Student: The target is ribosome-binding factor A from a Chloroflexota bacterium, a protein that helps the small ribosomal subunit mature. The binder is a 90-residue minibinder.

Target sequence: MTRRTDRIAGLLQREIGRLTTGRLKDPRLSRFVTIAHVKVSADLGHATVAVTVAGTQDDAREALAGLRSASGYIKRELHQRLNLKRTPELHFVRDTAIEEGDRVLSLLDDIKEQG

Starting binder: SERREKLVLAKVLMLQLLQMPDPGDLDYYEGRARFRARQDGDELVAVLTPKRVSDDGERSPAVVNAVVTADRIDVVRRTRDSVRTRTVPL

Here is the predicted structure of the unmutated complex.
Amino acid sequence: MTRRTDRIAGLLQREIGRLTTGRLKDPRLSRFVTIAHVKVSADLGHATVAVTVAGTQDDAREALAGLRSASGYIKRELHQRLNLKRTPELHFVRDTAIEEGDRVLSLLDDIKEQG
Amino acid sequence: SERREKLVLAKVLMLQLLQMPDPGDLDYYEGRARFRARQDGDELVAVLTPKRVSDDGERSPAVVNAVVTADRIDVVRRTRDSVRTRTVPL
């Protein structure tokens, strides 16, 4: 059922989030990075990990590079903690959803105020 | 823009606080959380509401709120049993 992939995605989001804030020693990941959501493929072989990064475009580039550099460690930790038959392959992407949704709401409010 | 940058930072802080382990952590979220924000006078007010995916009907999921002022972001995570706060200067 589709709820199984959603449950696994939530567990991955929680555990990857914990690793990025507490266990990884890469300074690119320590304060300005979090996991916005995870989407898992139907066969459970792949997971897209959407990452929210505060800061500049360079900060986002470095955060994604740090996550990719740590992906082997992350996969091993996930395997141990979640006892999965097979840990999905992780694909880190930048989350842009806040930019689109927030822009629309803010513009509507600004237009009403101005006129 | 400055408003957008502040909202991204607020979202990061809210998600980090949502994902922070607690002693006796019985609440967690699975899947996406809904992020909403609005301008309220001189403040930006944001709410992060996780979707509940566990079958544990006895506990509500955490709700995270943020208030962004000119000089700081205040973030609060509330569950039925706990409150956690974080303040970050701008």

What is the site like?

Tutor: It spans helices, strands and loops. The target's stretch from R31 to V38 lies between two other contact regions: a helical face from D6 to T21, and a patch including T52, A54, D95, I98 and E99. The binder meets it mainly with its first helix and a following loop. Every structure and outcome here is a computer prediction, with no laboratory measurement behind it.

Student: In the binder, V8 rests against target A54 and I98, while R32 lies along target H37 and hydrogen-bonds to it. What does V8G+R32K do?

Tutor: It scores below the starting design, with no reliable pose. Glycine removes a hydrophobic side chain and tends to destabilize helices, but either substitution could be responsible.

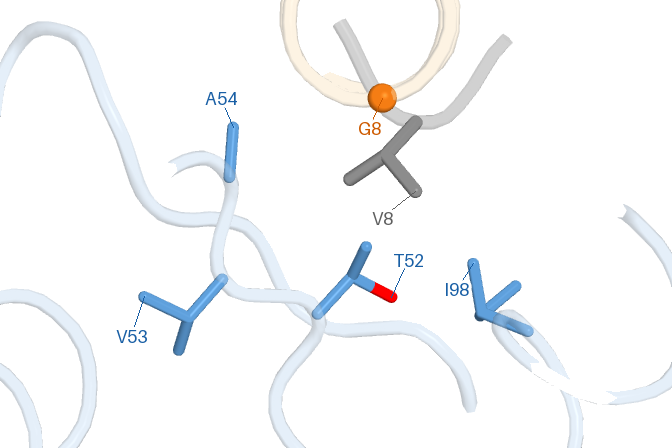
V8G near target T52, A54 and I98, with the old side chain gray, the new one orange and target residues blue. These views use one predicted model apiece and draw its polar contacts as dashes; the text follows the consensus of the predictions, so the two can differ.

Student: Binder V12 nestles among target F32, V33, T34 and T52. How about V12K?

Tutor: This mutant also scores below the start and cannot be placed with confidence. A long, charged lysine probably suits that snug, uncharged spot poorly.

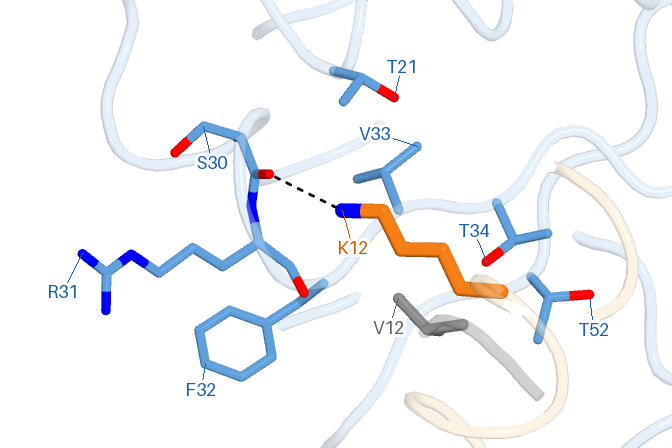
V12K with target F32, V33, T34 and T52.

Student: Binder R4 forms a salt bridge with target E99, and binder F35 leans on target I98. What about R4H+F35E?

Tutor: The pair scores below the start, and its placement is uncertain. Histidine is mostly uncharged, and glutamate is a poor partner for isoleucine, so both could contribute.

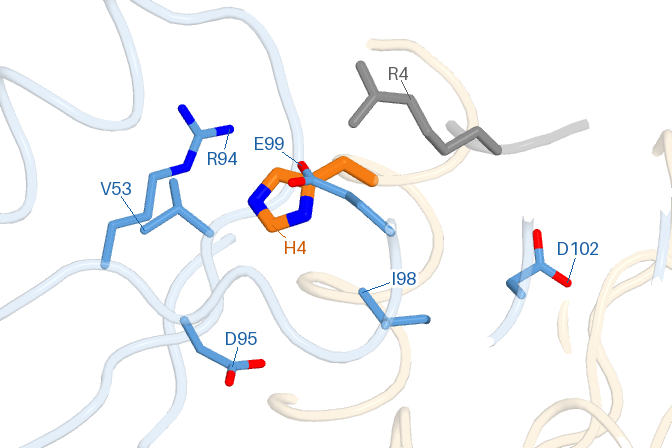
R4H near target D95, I98 and E99, with the mutant laid onto the earlier pose.

Student: And R32N alone, changing the binder arginine that contacts target H37?

Tutor: It scores above the start and becomes the working design. N32 still lies against target H37 and now hydrogen-bonds to the backbone of target V38, so a short amide seems to suit this strand edge. Elsewhere, binder L7 reaches target I98, binder E30 loses its packing against target R7, and binder R52 comes near the similarly charged target R3.

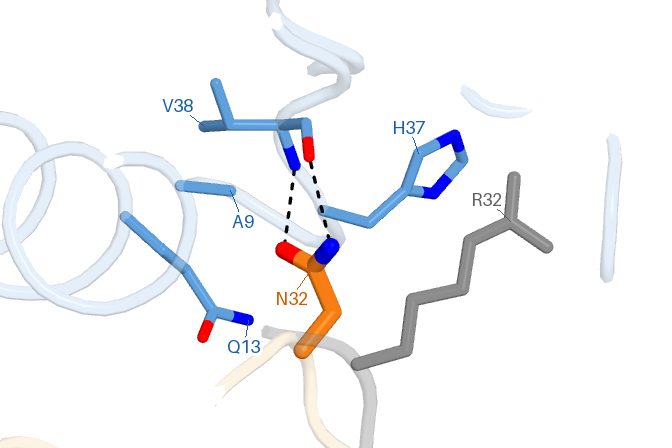
R32N with target Q13, H37 and V38.

Student: Binder A37 grazes target L105, and binder R52 has that positive neighbor, target R3. What comes of A37Y+R52Y?

Tutor: That scores far above the working design, and both substitutions are carried forward. Y37 only brushes target I98 and D102, and Y52 has no lasting target contact. Relief of charge repulsion may help, but these sparse contacts don't explain so large a gain, and neither tyrosine can take the credit alone.

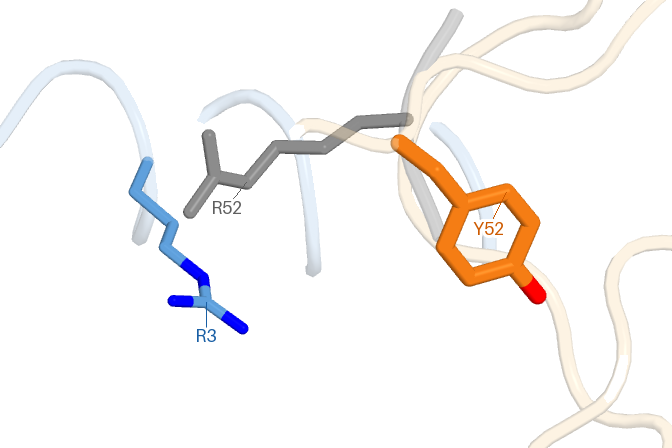
R52Y with target R3.

Student: Binder Q19 touches target G17 and hydrogen-bonds with target R18, T34 and the I35 backbone. Binder G31 skims target D6, R7 and G10. What of Q19M+G31R?

Tutor: It scores far below the working design, without a dependable pose. Methionine cannot reproduce glutamine's side-chain hydrogen bonds, and arginine may crowd the loop against the target helix. The two effects can't be separated.

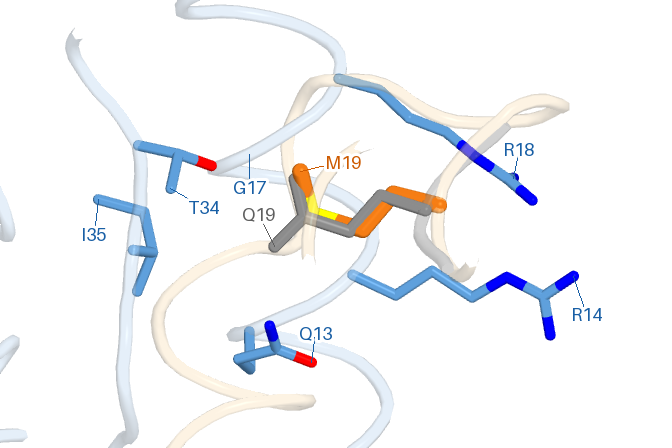
Q19M near target G17, R18, T34 and I35, with the mutant laid onto the earlier pose.

Student: Binder L15 covers target T34 and A36. Binder Q16 touches target T34 and hydrogen-bonds to the target R31 backbone. How does L15M+Q16R fare?

Tutor: The mutant lands far below the working design. M15 contacts target Q13 and T34, while R16 rests on target T21 without that backbone bond. Binder L13 leaves target F32, and binder Q19 loses its bonds to target T34 and I35. The pair seems to loosen the helix's fit along the strand.

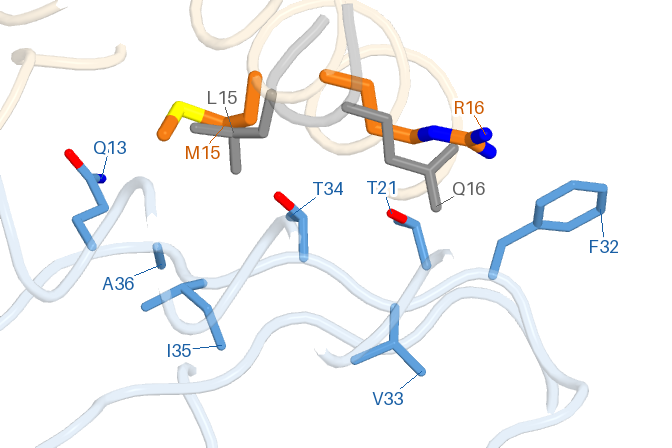
L15M+Q16R with target Q13, T21, T34 and A36.

Student: Binder V8 sits against target A54 and I98, and binder V12 against target F32 and T52. What happens with V8F+V12Y?

Tutor: It scores far below the working design, and no trustworthy pose emerges. Two aromatic rings may be too bulky where the valines bring the helix close to the target.

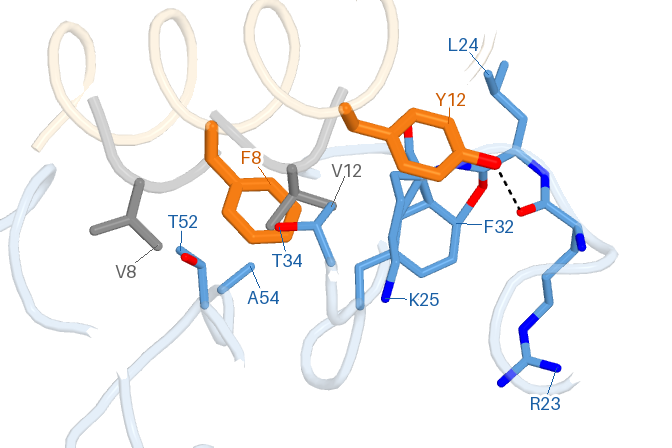
V8F+V12Y with target F32, T34, T52 and A54.

Student: Binder R4 now lies against target I98 and E99, and binder L15 against target T34 and A36. What about R4K+L15F?

Tutor: This one scores above the working design and replaces it. K4 and F15 keep the same partners. Binder V12 gains contact with target V33, binder Y28 with target R7, and binder N32 with target Q13. Binder Q19 gives up its bonds to target T34 and I35, and binder K51 its salt bridge with target D6. The ring may cover the strand more fully while lysine preserves the charge, though their shares are unknown.

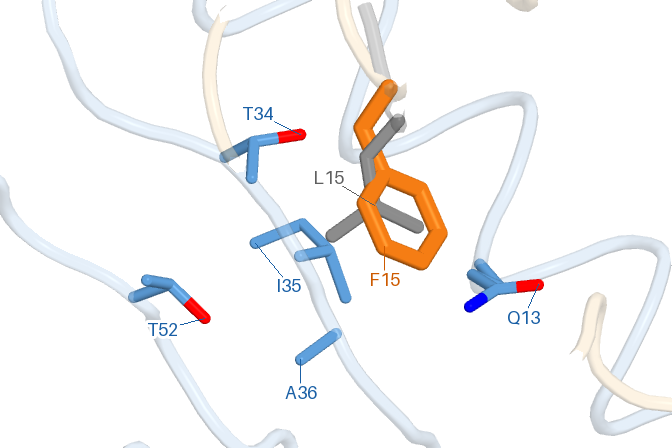
L15F with target T34, I35 and A36.

Student: Binder Q16 now hydrogen-bonds to the backbone of target R31 and V33. What does Q16W give?

Tutor: A score far below the working design. The binder shifts, and W16 makes only glancing contact with target T21. Binder L9 and L13 lose target F32, and binder N32 loses its hydrogen bond to target H37. Glutamine's amide can both donate and accept hydrogen bonds, an arrangement the bulky indole presumably cannot replace.

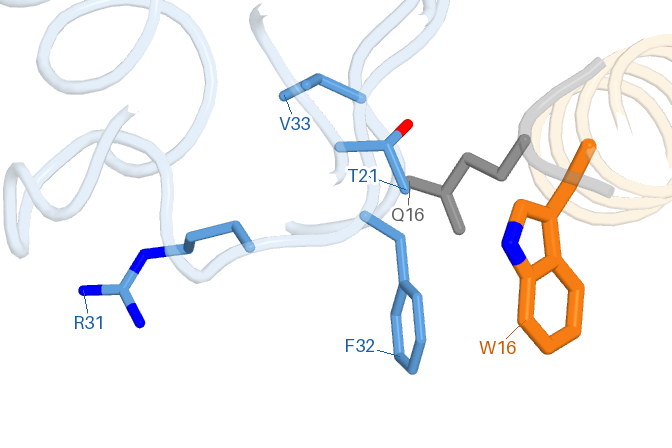
Q16W with target T21, R31, F32 and V33.

Student: Binder E30 lightly touches target D6 and R7, and binder F35 rests on target I98. And E30Q+F35K?

Tutor: Together they score far below the working design, leaving the pose unresolved. Both mutants that put a charge at binder position 35 do poorly, which suggests it needs a hydrophobic residue, although each carries a second substitution.

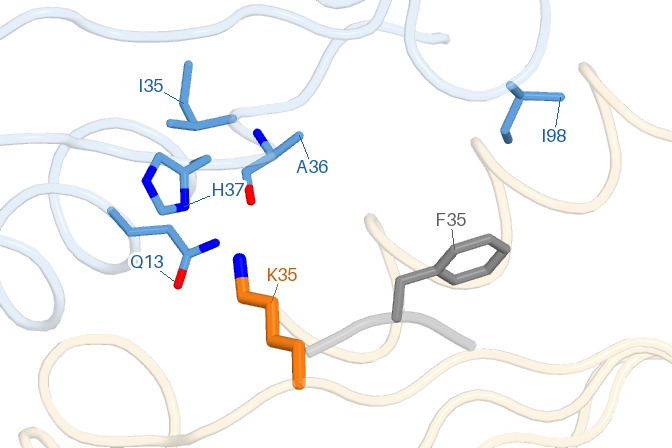
F35K near target A36, H37 and I98, with the mutant laid onto the earlier pose.

Student: Binder K4 contacts target I98 and E99, and the backbone of binder A33 hydrogen-bonds to target Q13. How does K4F+A33R do?

Tutor: It falls far below the working design. F4 keeps those neighbors and adds target D102, but R33 holds no stable contact. Binder K11 gains target T52, while binder L13, Q19 and Y28 lose interactions with target F32, R18 and R7, respectively. Losing a positive charge near acidic residues could hurt, as could disturbing the loop.

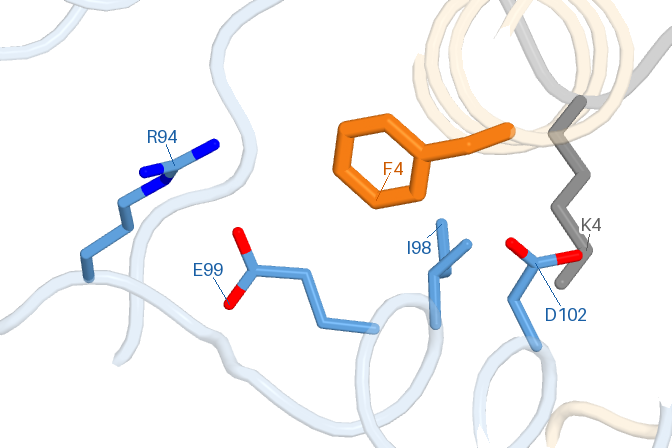
K4F with target I98, E99 and D102.

Student: What about Q16R by itself, replacing the glutamine bonded to the target R31 and V33 backbone?

Tutor: It scores far below the working design. R16 lies against target F32 without either bond, and binder L13 loses its contact with that ring. Arginine's side chain donates hydrogen bonds but cannot accept them, and is probably too long here. This substitution may therefore account for much of the drop with L15M+Q16R.

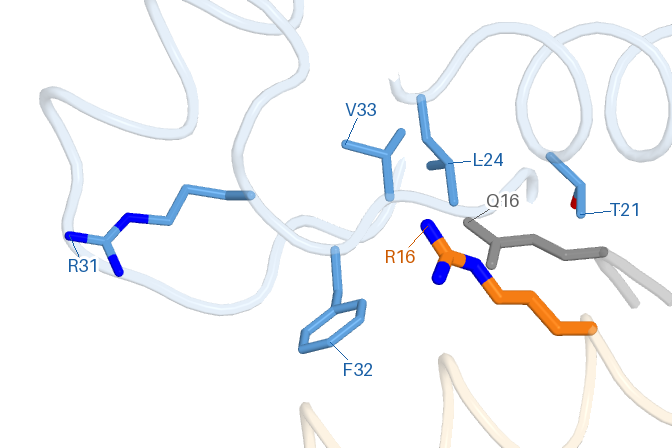
Q16R with target R31, F32 and V33.

Student: And Q16R+E30K, changing that same glutamine along with the binder glutamate that skims target D6 and R7?

Tutor: The result is below the working design, though by less than Q16R alone. R16 contacts target T21, again without the backbone bonds, and K30 merely skims the same residues as before. Binder L13 loses target F32, and binder Y28 loses target R7. E30K may soften the loss, but the contacts don't show how.

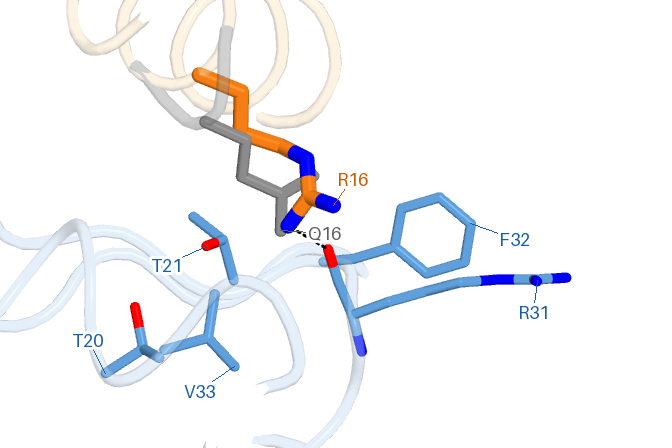
Q16R from the Q16R+E30K mutant, with target T21, R31, F32 and V33.

Student: Binder G31 grazes target D6, R7 and G10. Binder N32 touches target Q13 and hydrogen-bonds to target H37 and the V38 backbone. What follows from G31L+N32D?

Tutor: This mutant scores far below the working design. L31 presses on target G10, and D32 has no persistent contact. Hydrogen bonds from binder Q16, Q19 and A33 to target R31, R18 and Q13 also disappear. Aspartate lacks asparagine's side-chain donor, and leucine may displace the loop, so either could be the cause.

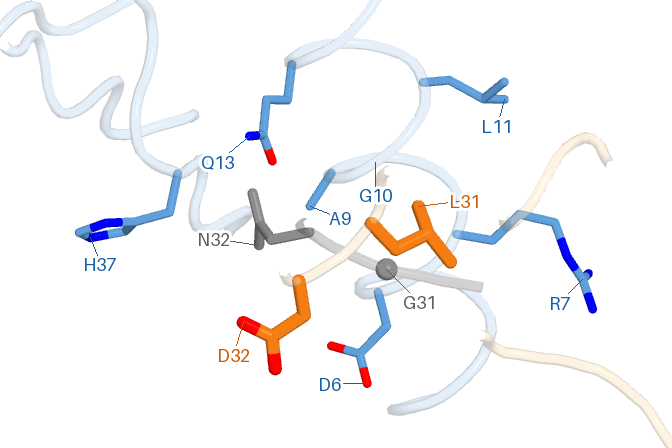
G31L+N32D with target G10, Q13 and H37.

Student: Binder L7 lies on target I98, and binder E30 just reaches target D6 and R7. What does L7R+E30P do?

Tutor: It scores far below the working design, and the binder moves. R7 of the binder forms a salt bridge with target D102, which binder Y37 also contacts, while P30 brushes target G10, Q13 and R14. Binder L13, Y28 and N32 lose their packing against target F32, R7 and Q13, respectively. The new salt bridge apparently cannot offset lost hydrophobic contact or a loop reshaped by proline.

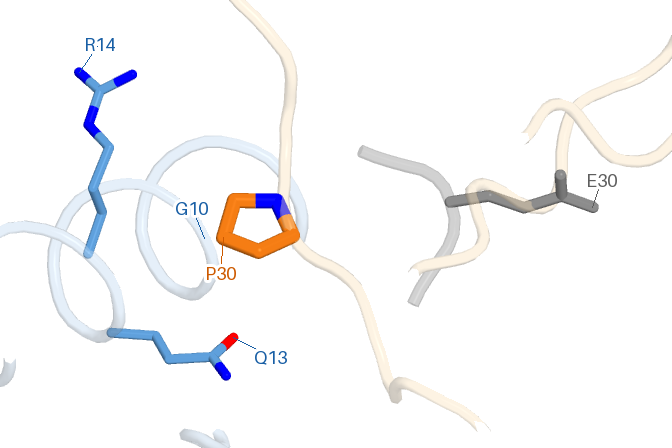
E30P near target G10, Q13 and R14, with the old binder laid onto the new pose.

Student: Which design comes out best overall?

Tutor: The one carrying R4K+L15F+R32N+A37Y+R52Y. It scores far above the start, and its interface is predicted with confidence.

Final binder: SERKEKLVLAKVLMFQLLQMPDPGDLDYYEGNARFRYRQDGDELVAVLTPKYVSDDGERSPAVVNAVVTADRIDVVRRTRDSVRTRTVPL

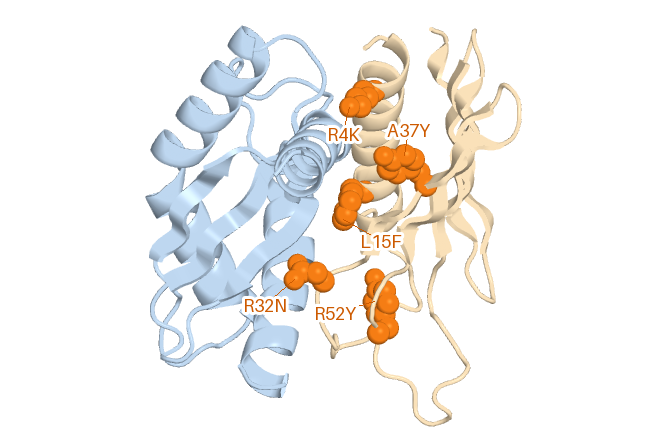
The whole final complex, with the target pale blue, the binder pale orange and side chains that differ from the start as orange spheres.

Student: So what does this target want from a binder?

Tutor: The predictions favor a helix with a closely fitting hydrophobic face. Binder V8 and V12 supply compact side chains against target A54, T52 and F32 to T34. Binder L9 and L13 meet target F32, binder F15 covers target T34 and A36, and binder L7 and F35 contact target I98. Positive side chains at binder positions 4 and 11 sit by target E99 and D95.

They also favor neutral amides that bond to the target's backbone: binder Q16 at target R31 and V33, and binder N32 at target V38. In the loop, binder D25 pairs with target R18, while binder Y28 and Y29 lie along the target helix. Tyrosines at binder positions 37 and 52 are favored as a pair, for uncertain reasons.

The clearest things to avoid are lysine at binder position 12 and arginine or tryptophan at 16. Evidence from paired substitutions also argues, less firmly, against aromatic rings at 8 and 12, charge at 35, larger residues at 31 and aspartate at 32.